# A Nanobody Against 4-Oxalocrotonate Tautomerase: A Worked Example in Interface Design

The target was a bacterial 4-oxalocrotonate tautomerase, a member of an enzyme family known for acting on small keto acids. The binder was a nanobody, a single antibody domain that reaches its target mainly through three loops, CDR1 to CDR3. Every structure and every binding outcome below was computed, and none was measured at the bench.

Target sequence: MPFNKLHVPQSLPAETCRQINDLLHDSLVETCGVNAEDYFCLIARYAPDDMILHPTYLGQRDAAQTIIIDITLLAGRSDDQKEALYRDVRQRLAAIGFPPDNSILYLTENGPIDWSFSQDGSVKKVLGL

Starting nanobody sequence: QVQLVESGGGLVQAGGSLRLSCAASGFILKYYDSHWYRQAPGKEREWVAAINPGFRKTHYADSVKGRFTISRDNAKNTVYLQMNSLKPEDTAVYYCNVEADFFFDLGLEYWGQGTQVTVSS

In silico complex, binder last:
Amino acid sequence: MPFNKLHVPQSLPAETCRQINDLLHDSLVETCGVNAEDYFCLIARYAPDDMILHPTYLGQRDAAQTIIIDITLLAGRSDDQKEALYRDVRQRLAAIGFPPDNSILYLTENGPIDWSFSQDGSVKKVLGL
Amino acid sequence: QVQLVESGGGLVQAGGSLRLSCAASGFILKYYDSHWYRQAPGKEREWVAAINPGFRKTHYADSVKGRFTISRDNAKNTVYLQMNSLKPEDTAVYYCNVEADFFFDLGLEYWGQGTQVTVSS
């Protein structure tokens, strides 16, 4: 179960944002065994001066044209699955003409207690986990 | 503790009616697909009826269509099987089952212990 945020330059066309959301979800399904119906994404747009990113931290990037793929994911994926995700997302970005070096993937894992979709409480409570 | 407890079984004459209840505790039933199954002695367990979590769409085995009705009371966290026009071939242990396939990357399923229904001719 992922909850994603795409932090993008404000100049990025809306269709490109949708393409990136779609390829991210497809990659999560293929590499991490995410259920295809488990999809949530927010798109946040930033002025160039509001994106303060180190241009050469463990890579090389155009900070003003970089996207941050911020993934909150239910725990249980292996290191190999995560490495496959990062590789596959960048392959798919390249396939749509987006520079794969202008991306940062940021993953946070949590448990069923950390999710609530209704007034009935946590996913842990609702599902009896 | 997650638990499903069936009740309402018993002995009834052919043509009669019974209402089975399945009370859920430790989880919230409306987020699951709910099913009734039955098993006669020496036979495989067979599916009887289902009710979906969202729109409460109902589905029935051909052998019980028009005679049995599945329903859910969310406030009581309970699923029911109303059985009308009972036949001797309906004699079985009836089981409540819930499943949440494809929900939150989990394949969750729970079973009750069953309740005996005996239909005499």

Residues are numbered sequentially along each chain as shown, not by an antibody scheme.

The site centered on the target's C-terminal stretch: V123, K125, V126 and L127 in a helix, then G128 and L129. Around it lay a greasy patch (M1, L74, W115, F117) and polar or charged residues (N35, D38, R77, S118, D120).

In the starting model, CDR1 of the binder lay along the C-terminal stretch. K30 formed a salt bridge with target D120, Y31 hydrogen-bonded to S118 and D120, and Y32 met L127. In CDR3, F104 filled the greasy patch, D105 paired with R77, and L106, L108 and Y110 reached the chain end.

Each mutant below was built on the baseline, the best design up to that point.

## 1. F to P at position 103

F103 sat in CDR3 of the binder. The substitution left the predicted ranking about level, so the starting design remained the baseline. F103 had rested against target L127; P103 touched M1 instead. The neighboring F104 lost its contacts with L74 and W115. Those losses might have been expected to cost something, and the contacts do not explain why the score held steady.

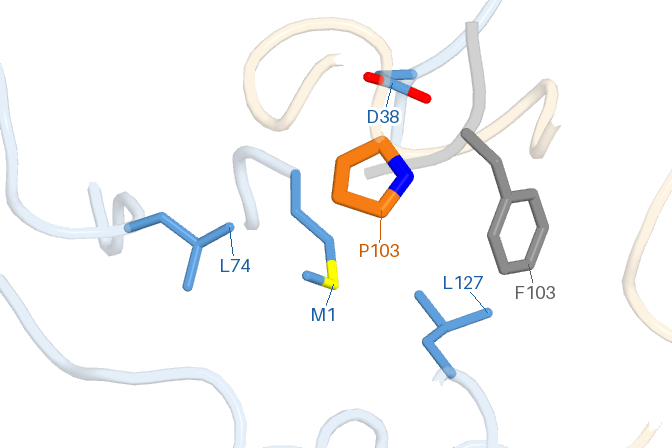
F to P at position 103, with the old side chain in gray, the new one in orange and target residues M1, D38, L74 and L127 in blue. Dashes in these pictures mark polar contacts in a single prediction; the text counts only contacts that most of the models share.

## 2. Y to F at position 32

This CDR1 substitution removed only a hydroxyl group. The mutant was predicted to bind better and became the new baseline. Y32 had hydrogen-bonded through its side chain to the backbone of L127 and lain against that residue. F32 gave up the hydrogen bond but kept the hydrophobic contact. In CDR3, F103 now took over the greasy patch at M1, L74 and W115, while F104 withdrew from it. A plausible reading is that a purely nonpolar ring suited L127, though the CDR3 rearrangement may have mattered as much.

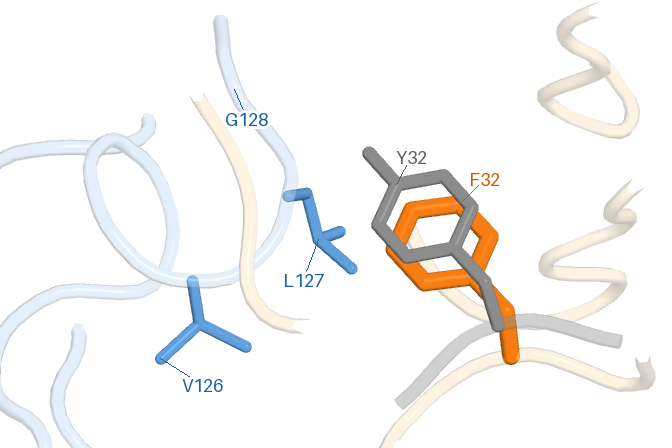
Y to F at position 32, beside target residues V126, L127 and G128.

## 3. Y to K at position 31 and F to L at position 32

Two neighboring CDR1 residues changed together. The calculation strongly disfavored the pair, and the baseline stood. Y31 had hydrogen-bonded to S118 and D120 and covered D120 and V126, while F32 had covered L127. The model could not place the mutant reliably, so its new contacts are unknown. Losing two aromatic rings at once probably hurt, but the blame cannot be divided between them.

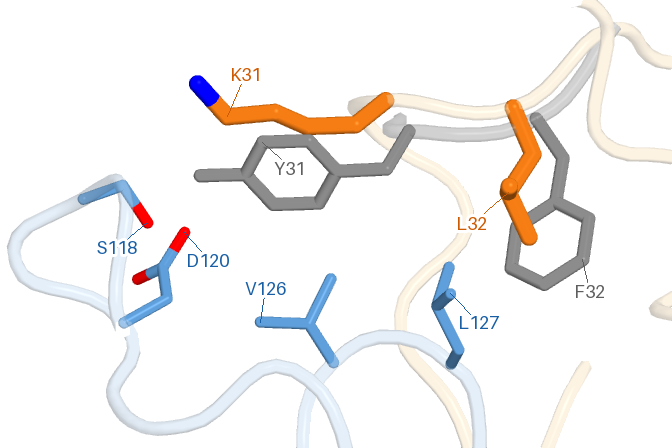
Y to K at position 31 and F to L at position 32, laid onto the earlier design's pose near target residues S118, D120, V126 and L127.

## 4. F to P at position 104 and D to E at position 105

Both positions lay in CDR3. Together the substitutions were computed to be unfavorable, and the baseline was kept. F104 had made only slight contact with D38; P104 moved against N35. E105 preserved the work of D105, a side-chain hydrogen bond to the backbone of M1 and a salt bridge with R77, and its longer chain also touched M1 and L74. Like D105, it stayed uncomfortably close to the negative charge of D38. Since the listed contacts grew, they do not account for the poorer result; the rigidity of proline is one possible cause.

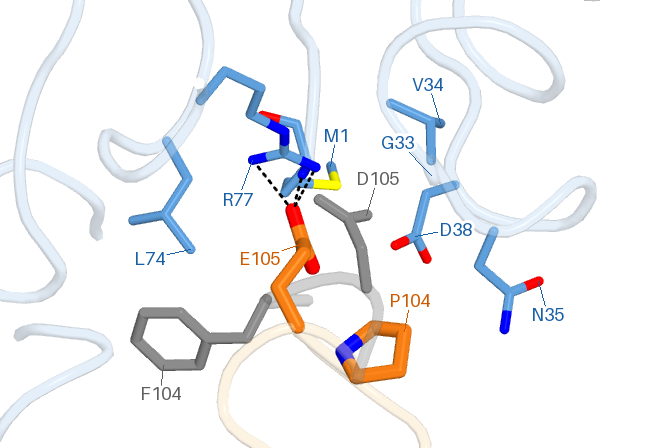
F to P at position 104 and D to E at position 105, near target residues M1, G33, V34, N35, D38, L74 and R77.

## 5. F to W at position 102 and Y to D at position 110

These substitutions fell at opposite ends of the CDR3 contact region. The mutant was far inferior by the score, leaving the baseline unchanged. F102 had made only slight contact with D38, whereas W102 leaned on E37. Y110 had hydrogen-bonded through its side chain to the backbone of L127; D110 held no steady contact. F103 also lost W115 and V123, and L108 lost L127. The shorter, charged D110 probably could not replace the tyrosine, but W102 may share responsibility.

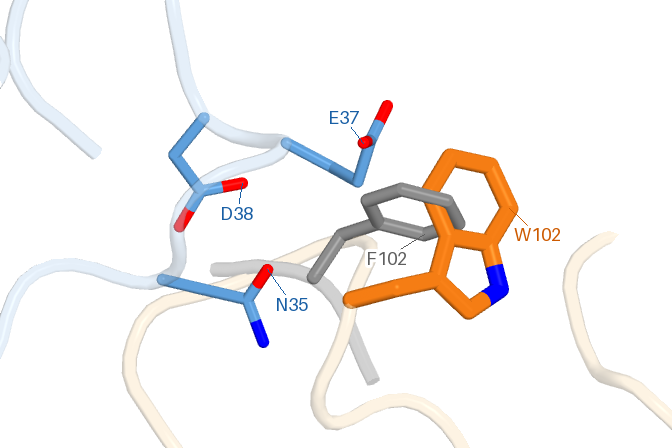
F to W at position 102, near target residues N35, E37 and D38.

## 6. F to N at position 32

Here position 32 was tested alone again, this time with a small polar side chain. The mutant was predicted to bind worse, and F32 stayed in the baseline. The ring of F32 had covered L127; N32 scarcely met it. Y31 gained a contact with S118, but F103 lost W115. The likely reason is simple: a polar amide is a poor partner for a leucine.

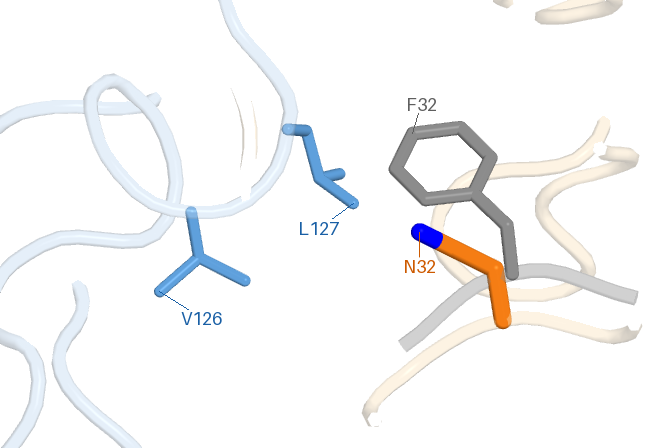
F to N at position 32, near target residues V126 and L127.

## 7. D to T at position 101 and F to P at position 104

In this CDR3 pair, P104 appeared again, now without a change at position 105. The calculation disfavored the mutant, so the baseline carried on. Neither D101 nor T101 held a steady contact with the target. P104 again exchanged a slight touch on D38 for contact with N35. As before, the added contact brought no predicted benefit. Proline's restriction of the loop is a reasonable suspicion, not an isolated effect.

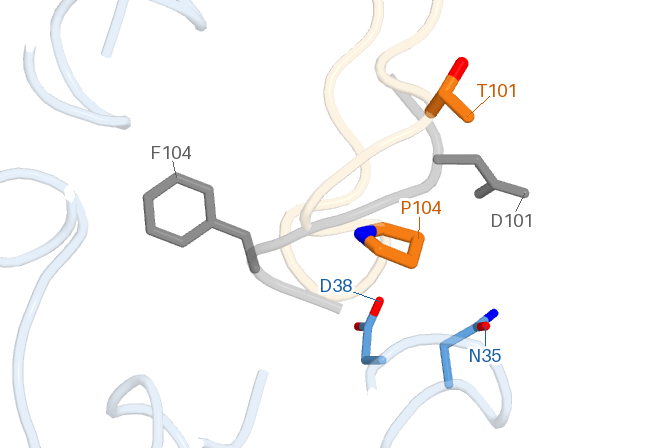
D to T at position 101 and F to P at position 104, with the old binder laid onto the new pose near target residues N35 and D38.

## 8. D to E at position 105 and L to V at position 108

E105 returned, paired this time with a trimmed side chain at position 108, also in CDR3. The mutant was superior by the score and became the new baseline. E105 kept the hydrogen bond to the backbone of M1 and the salt bridge with R77, and again added contact with M1 and L74. V108 held on to L129 but let go of L127, while L106 gained P112. The extra reach of glutamate may have helped, although the two substitutions were never separated.

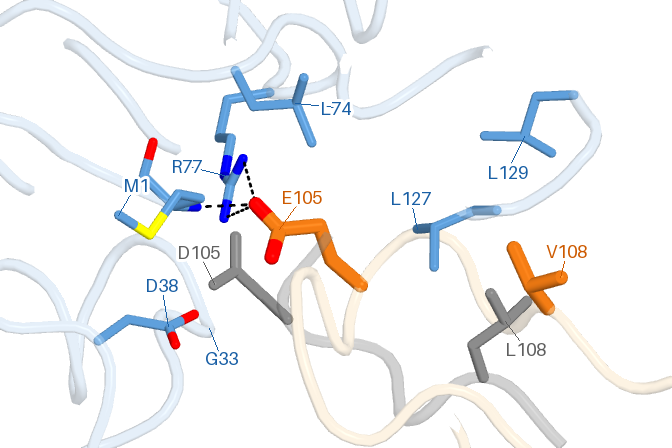
D to E at position 105 and L to V at position 108, near target residues M1, G33, D38, L74, R77, L127 and L129.

## 9. I to L at position 28 and Y to T at position 110

One substitution fell in CDR1 and the other in CDR3. Together they were computed to be unfavorable, and the baseline was retained. L28 reproduced the contacts of I28, touching D120 and V126 and keeping the backbone-to-backbone hydrogen bond with V126. Y110 had hydrogen-bonded to the backbone of L127 and G128; T110 lost both bonds. L106 also lost P112. The contacts point toward the shorter side chain at 110 as the likelier problem, without proving it.

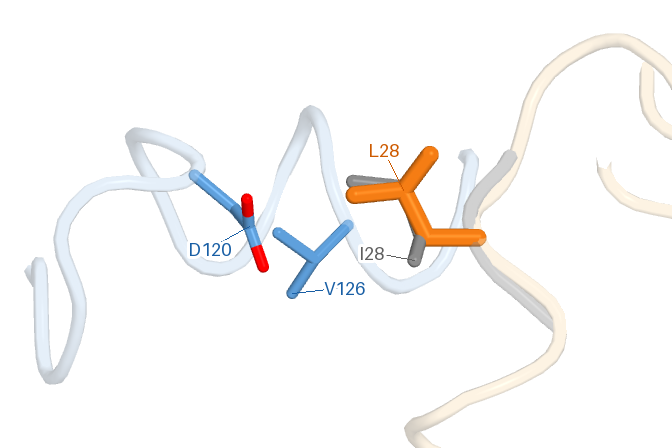
I to L at position 28, near target residues D120 and V126.

## 10. F to T at position 55 and F to V at position 104

Two phenylalanines were replaced, one in CDR2 and one in CDR3. The mutant was favored by the calculation and became the new baseline. Position 55 had no steady target contact before or after. At position 104, both F and V rested against N35. Elsewhere, F102 gained V126 and E105 gained contact with R77 beyond their salt bridge, while Y110 kept its hydrogen bond to L127 but lost the one to G128. A smaller nonpolar side chain may have been enough beside N35, but the credit belongs to the pair.

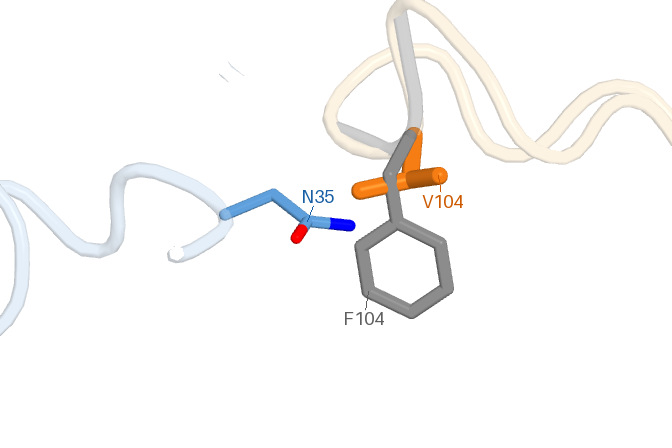
F to V at position 104, near target residue N35.

## 11. A to N at position 100 and V to P at position 104

Both substitutions were in CDR3. The mutant was predicted to bind far worse, and the baseline did not change. N100 made fuller contact with L127 than A100 had, and P104 stayed against N35 as V104 had. Y110 even regained its hydrogen bond to G128. Against this, F102 lost V126 and E105 lost its packing against M1. Setting a polar amide against L127 may have been costly, but these modest changes do not fully explain so large a drop.

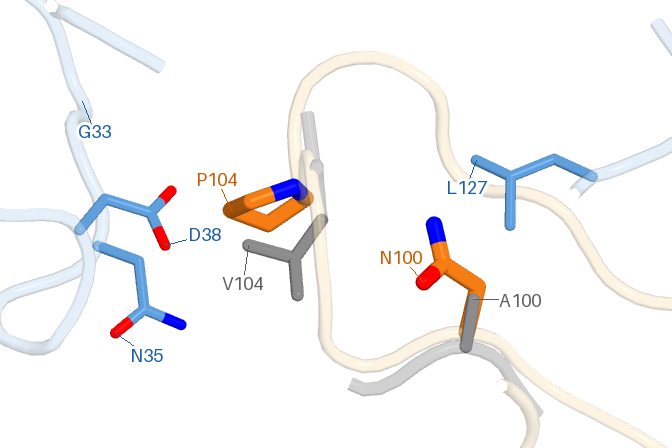
A to N at position 100 and V to P at position 104, near target residues G33, N35, D38 and L127.

## 12. K to S at position 30 and V to P at position 104

P104 came back, accompanied by a change in CDR1. This mutant was also much inferior by the score, and the baseline held. K30 had formed a salt bridge with D120; S30 made no steady contact. P104 kept N35, Y110 regained G128, and F102 lost both V126 and L127. Removing the positive charge opposite D120 offers a clear likely cause, though P104 could have contributed.

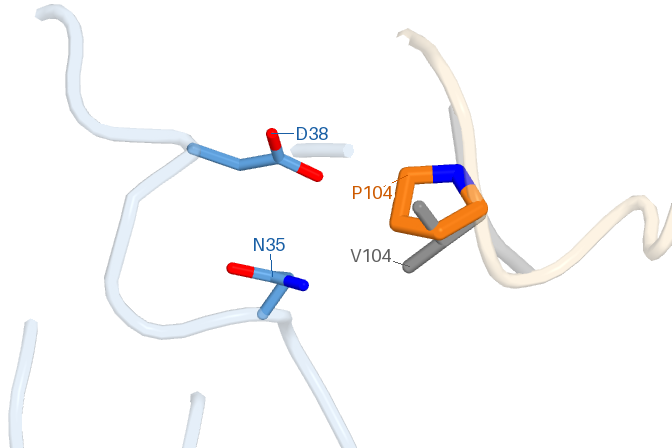
V to P at position 104, near target residues N35 and D38.

## 13. V to F at position 108

This single CDR3 substitution put a large ring where a small side chain had been. It was strongly disfavored by the calculation, and V108 remained in the baseline. V108 had touched L127 and L129, but F108 held neither. F102 also lost V126 and L127. The ring was probably too bulky for the space, despite being hydrophobic.

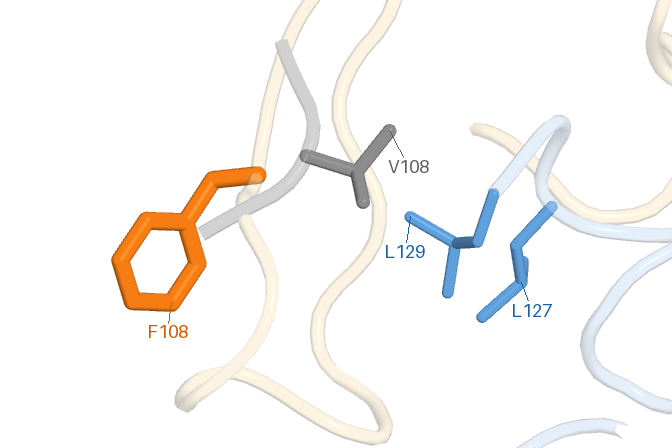
V to F at position 108, near target residues L127 and L129.

## 14. G to F at position 26 and Y to F at position 31

Both positions were in CDR1. The mutant was predicted to bind worse, so the baseline survived. Position 26 made only slight contact with K125 and G128 whether it carried G or F. F31 still covered D120 and V126, but the hydrogen bonds of Y31 to S118 and D120 were gone. V2 also lost G128, F102 lost V126, and E105 lost its packing on R77. The missing hydroxyl at position 31 is the most direct explanation, with F26 not excluded.

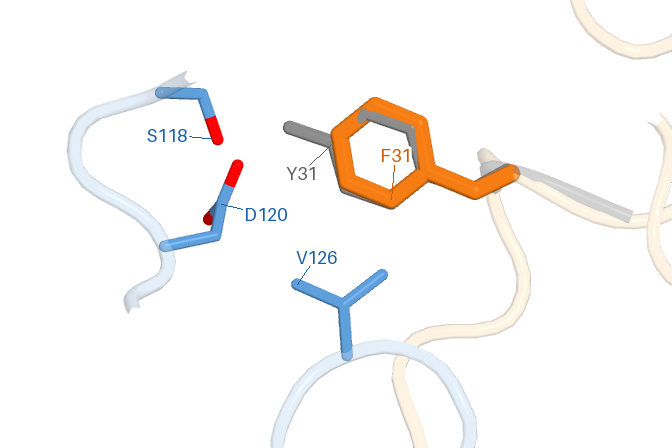
Y to F at position 31, near target residues S118, D120 and V126.

## 15. F to Y at position 103 and L to I at position 106

These CDR3 substitutions were both conservative in size. Even so, the mutant was computed to be highly unfavorable, and the baseline was kept. F103 had been buried among M1, L74, W115, F117 and V123; Y103 only grazed M1 and D38. I106 lost the contacts of L106 with L74 and P112. New hydrogen bonds, from the backbone of D101 to N35 and from the side chain of Y110 to the backbone of G128, did not compensate. A hydroxyl probably sat poorly in the greasy patch, but the two changes remain entangled.

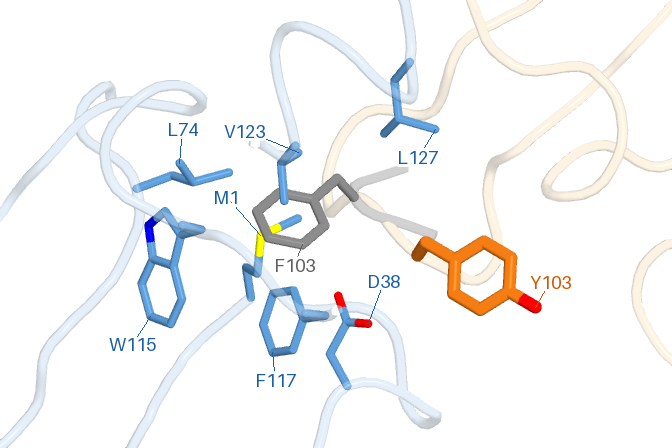
F to Y at position 103, near target residues M1, D38, L74, W115, F117, V123 and L127.

## 16. P to A at position 53 and E to V at position 99

One substitution lay in CDR2 and the other in CDR3. The mutant scored about the same as the baseline, which was therefore left as it was. None of the four side chains, old or new, held a steady contact with the target, which fits the neutral result.

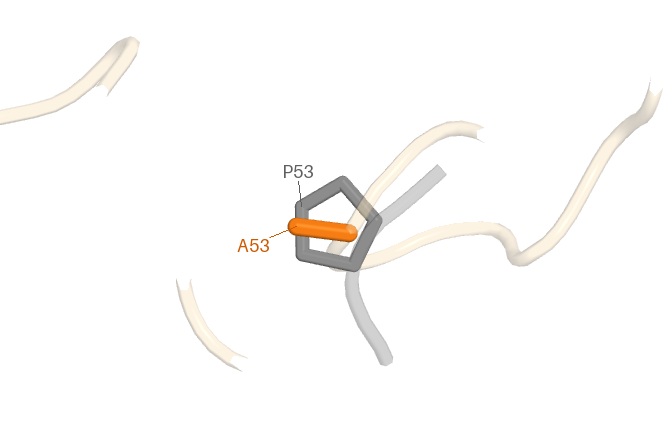
P to A at position 53, where no target residue was close enough to be drawn.

## The final design

The best design overall was the mutant from section 10. It carried Y32F, F55T, F104V, D105E and L108V, and was predicted to bind far better than the starting nanobody.

Final nanobody sequence: QVQLVESGGGLVQAGGSLRLSCAASGFILKYFDSHWYRQAPGKEREWVAAINPGTRKTHYADSVKGRFTISRDNAKNTVYLQMNSLKPEDTAVYYCNVEADFFVELGVEYWGQGTQVTVSS

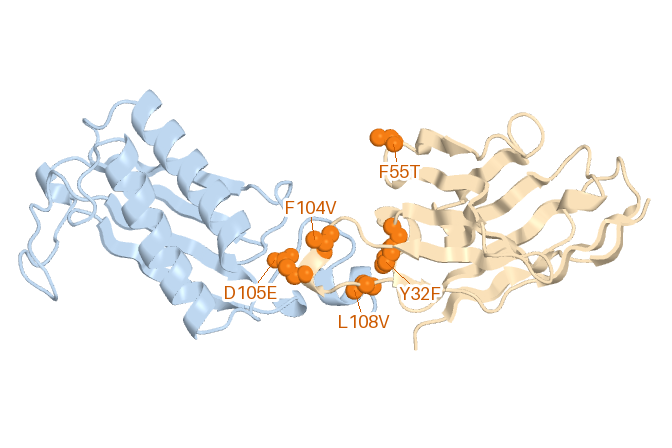
The whole final complex, with the target in pale blue, the binder in pale orange and the side chains that differ from the start as orange spheres.

## What this target wants from a binder

The predictions favored a binder that matched each part of the site with its own chemistry. Beside D120, they favored a positive charge at position 30 and a tyrosine at position 31, whose ring covered V126 while its hydroxyl served S118 and D120. The evidence for both came from paired substitutions.

Against L127, the clearest lesson was at position 32: phenylalanine outscored tyrosine and asparagine in single substitutions. At position 103, phenylalanine filled the patch formed by M1, L74, W115, F117 and V123. Tyrosine there came with a large predicted loss, though alongside a change at 106. Proline at 103 was neutral, but only in the starting design, before F103 occupied that patch.

Near R77, an acid at position 105 was a constant, and glutamate reached further than aspartate, with mixed results depending on its partner substitution. Near L129, position 108 favored a compact nonpolar side chain; phenylalanine alone was much worse. At position 110, tyrosine's hydrogen bond to the backbone of L127 looked worth keeping, since both mutants without it scored worse. Its second bond, to G128, was no guide, because it reappeared in several poor mutants.

The predictions advised against proline at position 104, which accompanied a loss all four times it was tried, though never alone. They also advised against polar groups facing L127 and oversized rings near L129. Finally, contact counts alone were an unreliable guide: some mutants gained contacts and still scored worse.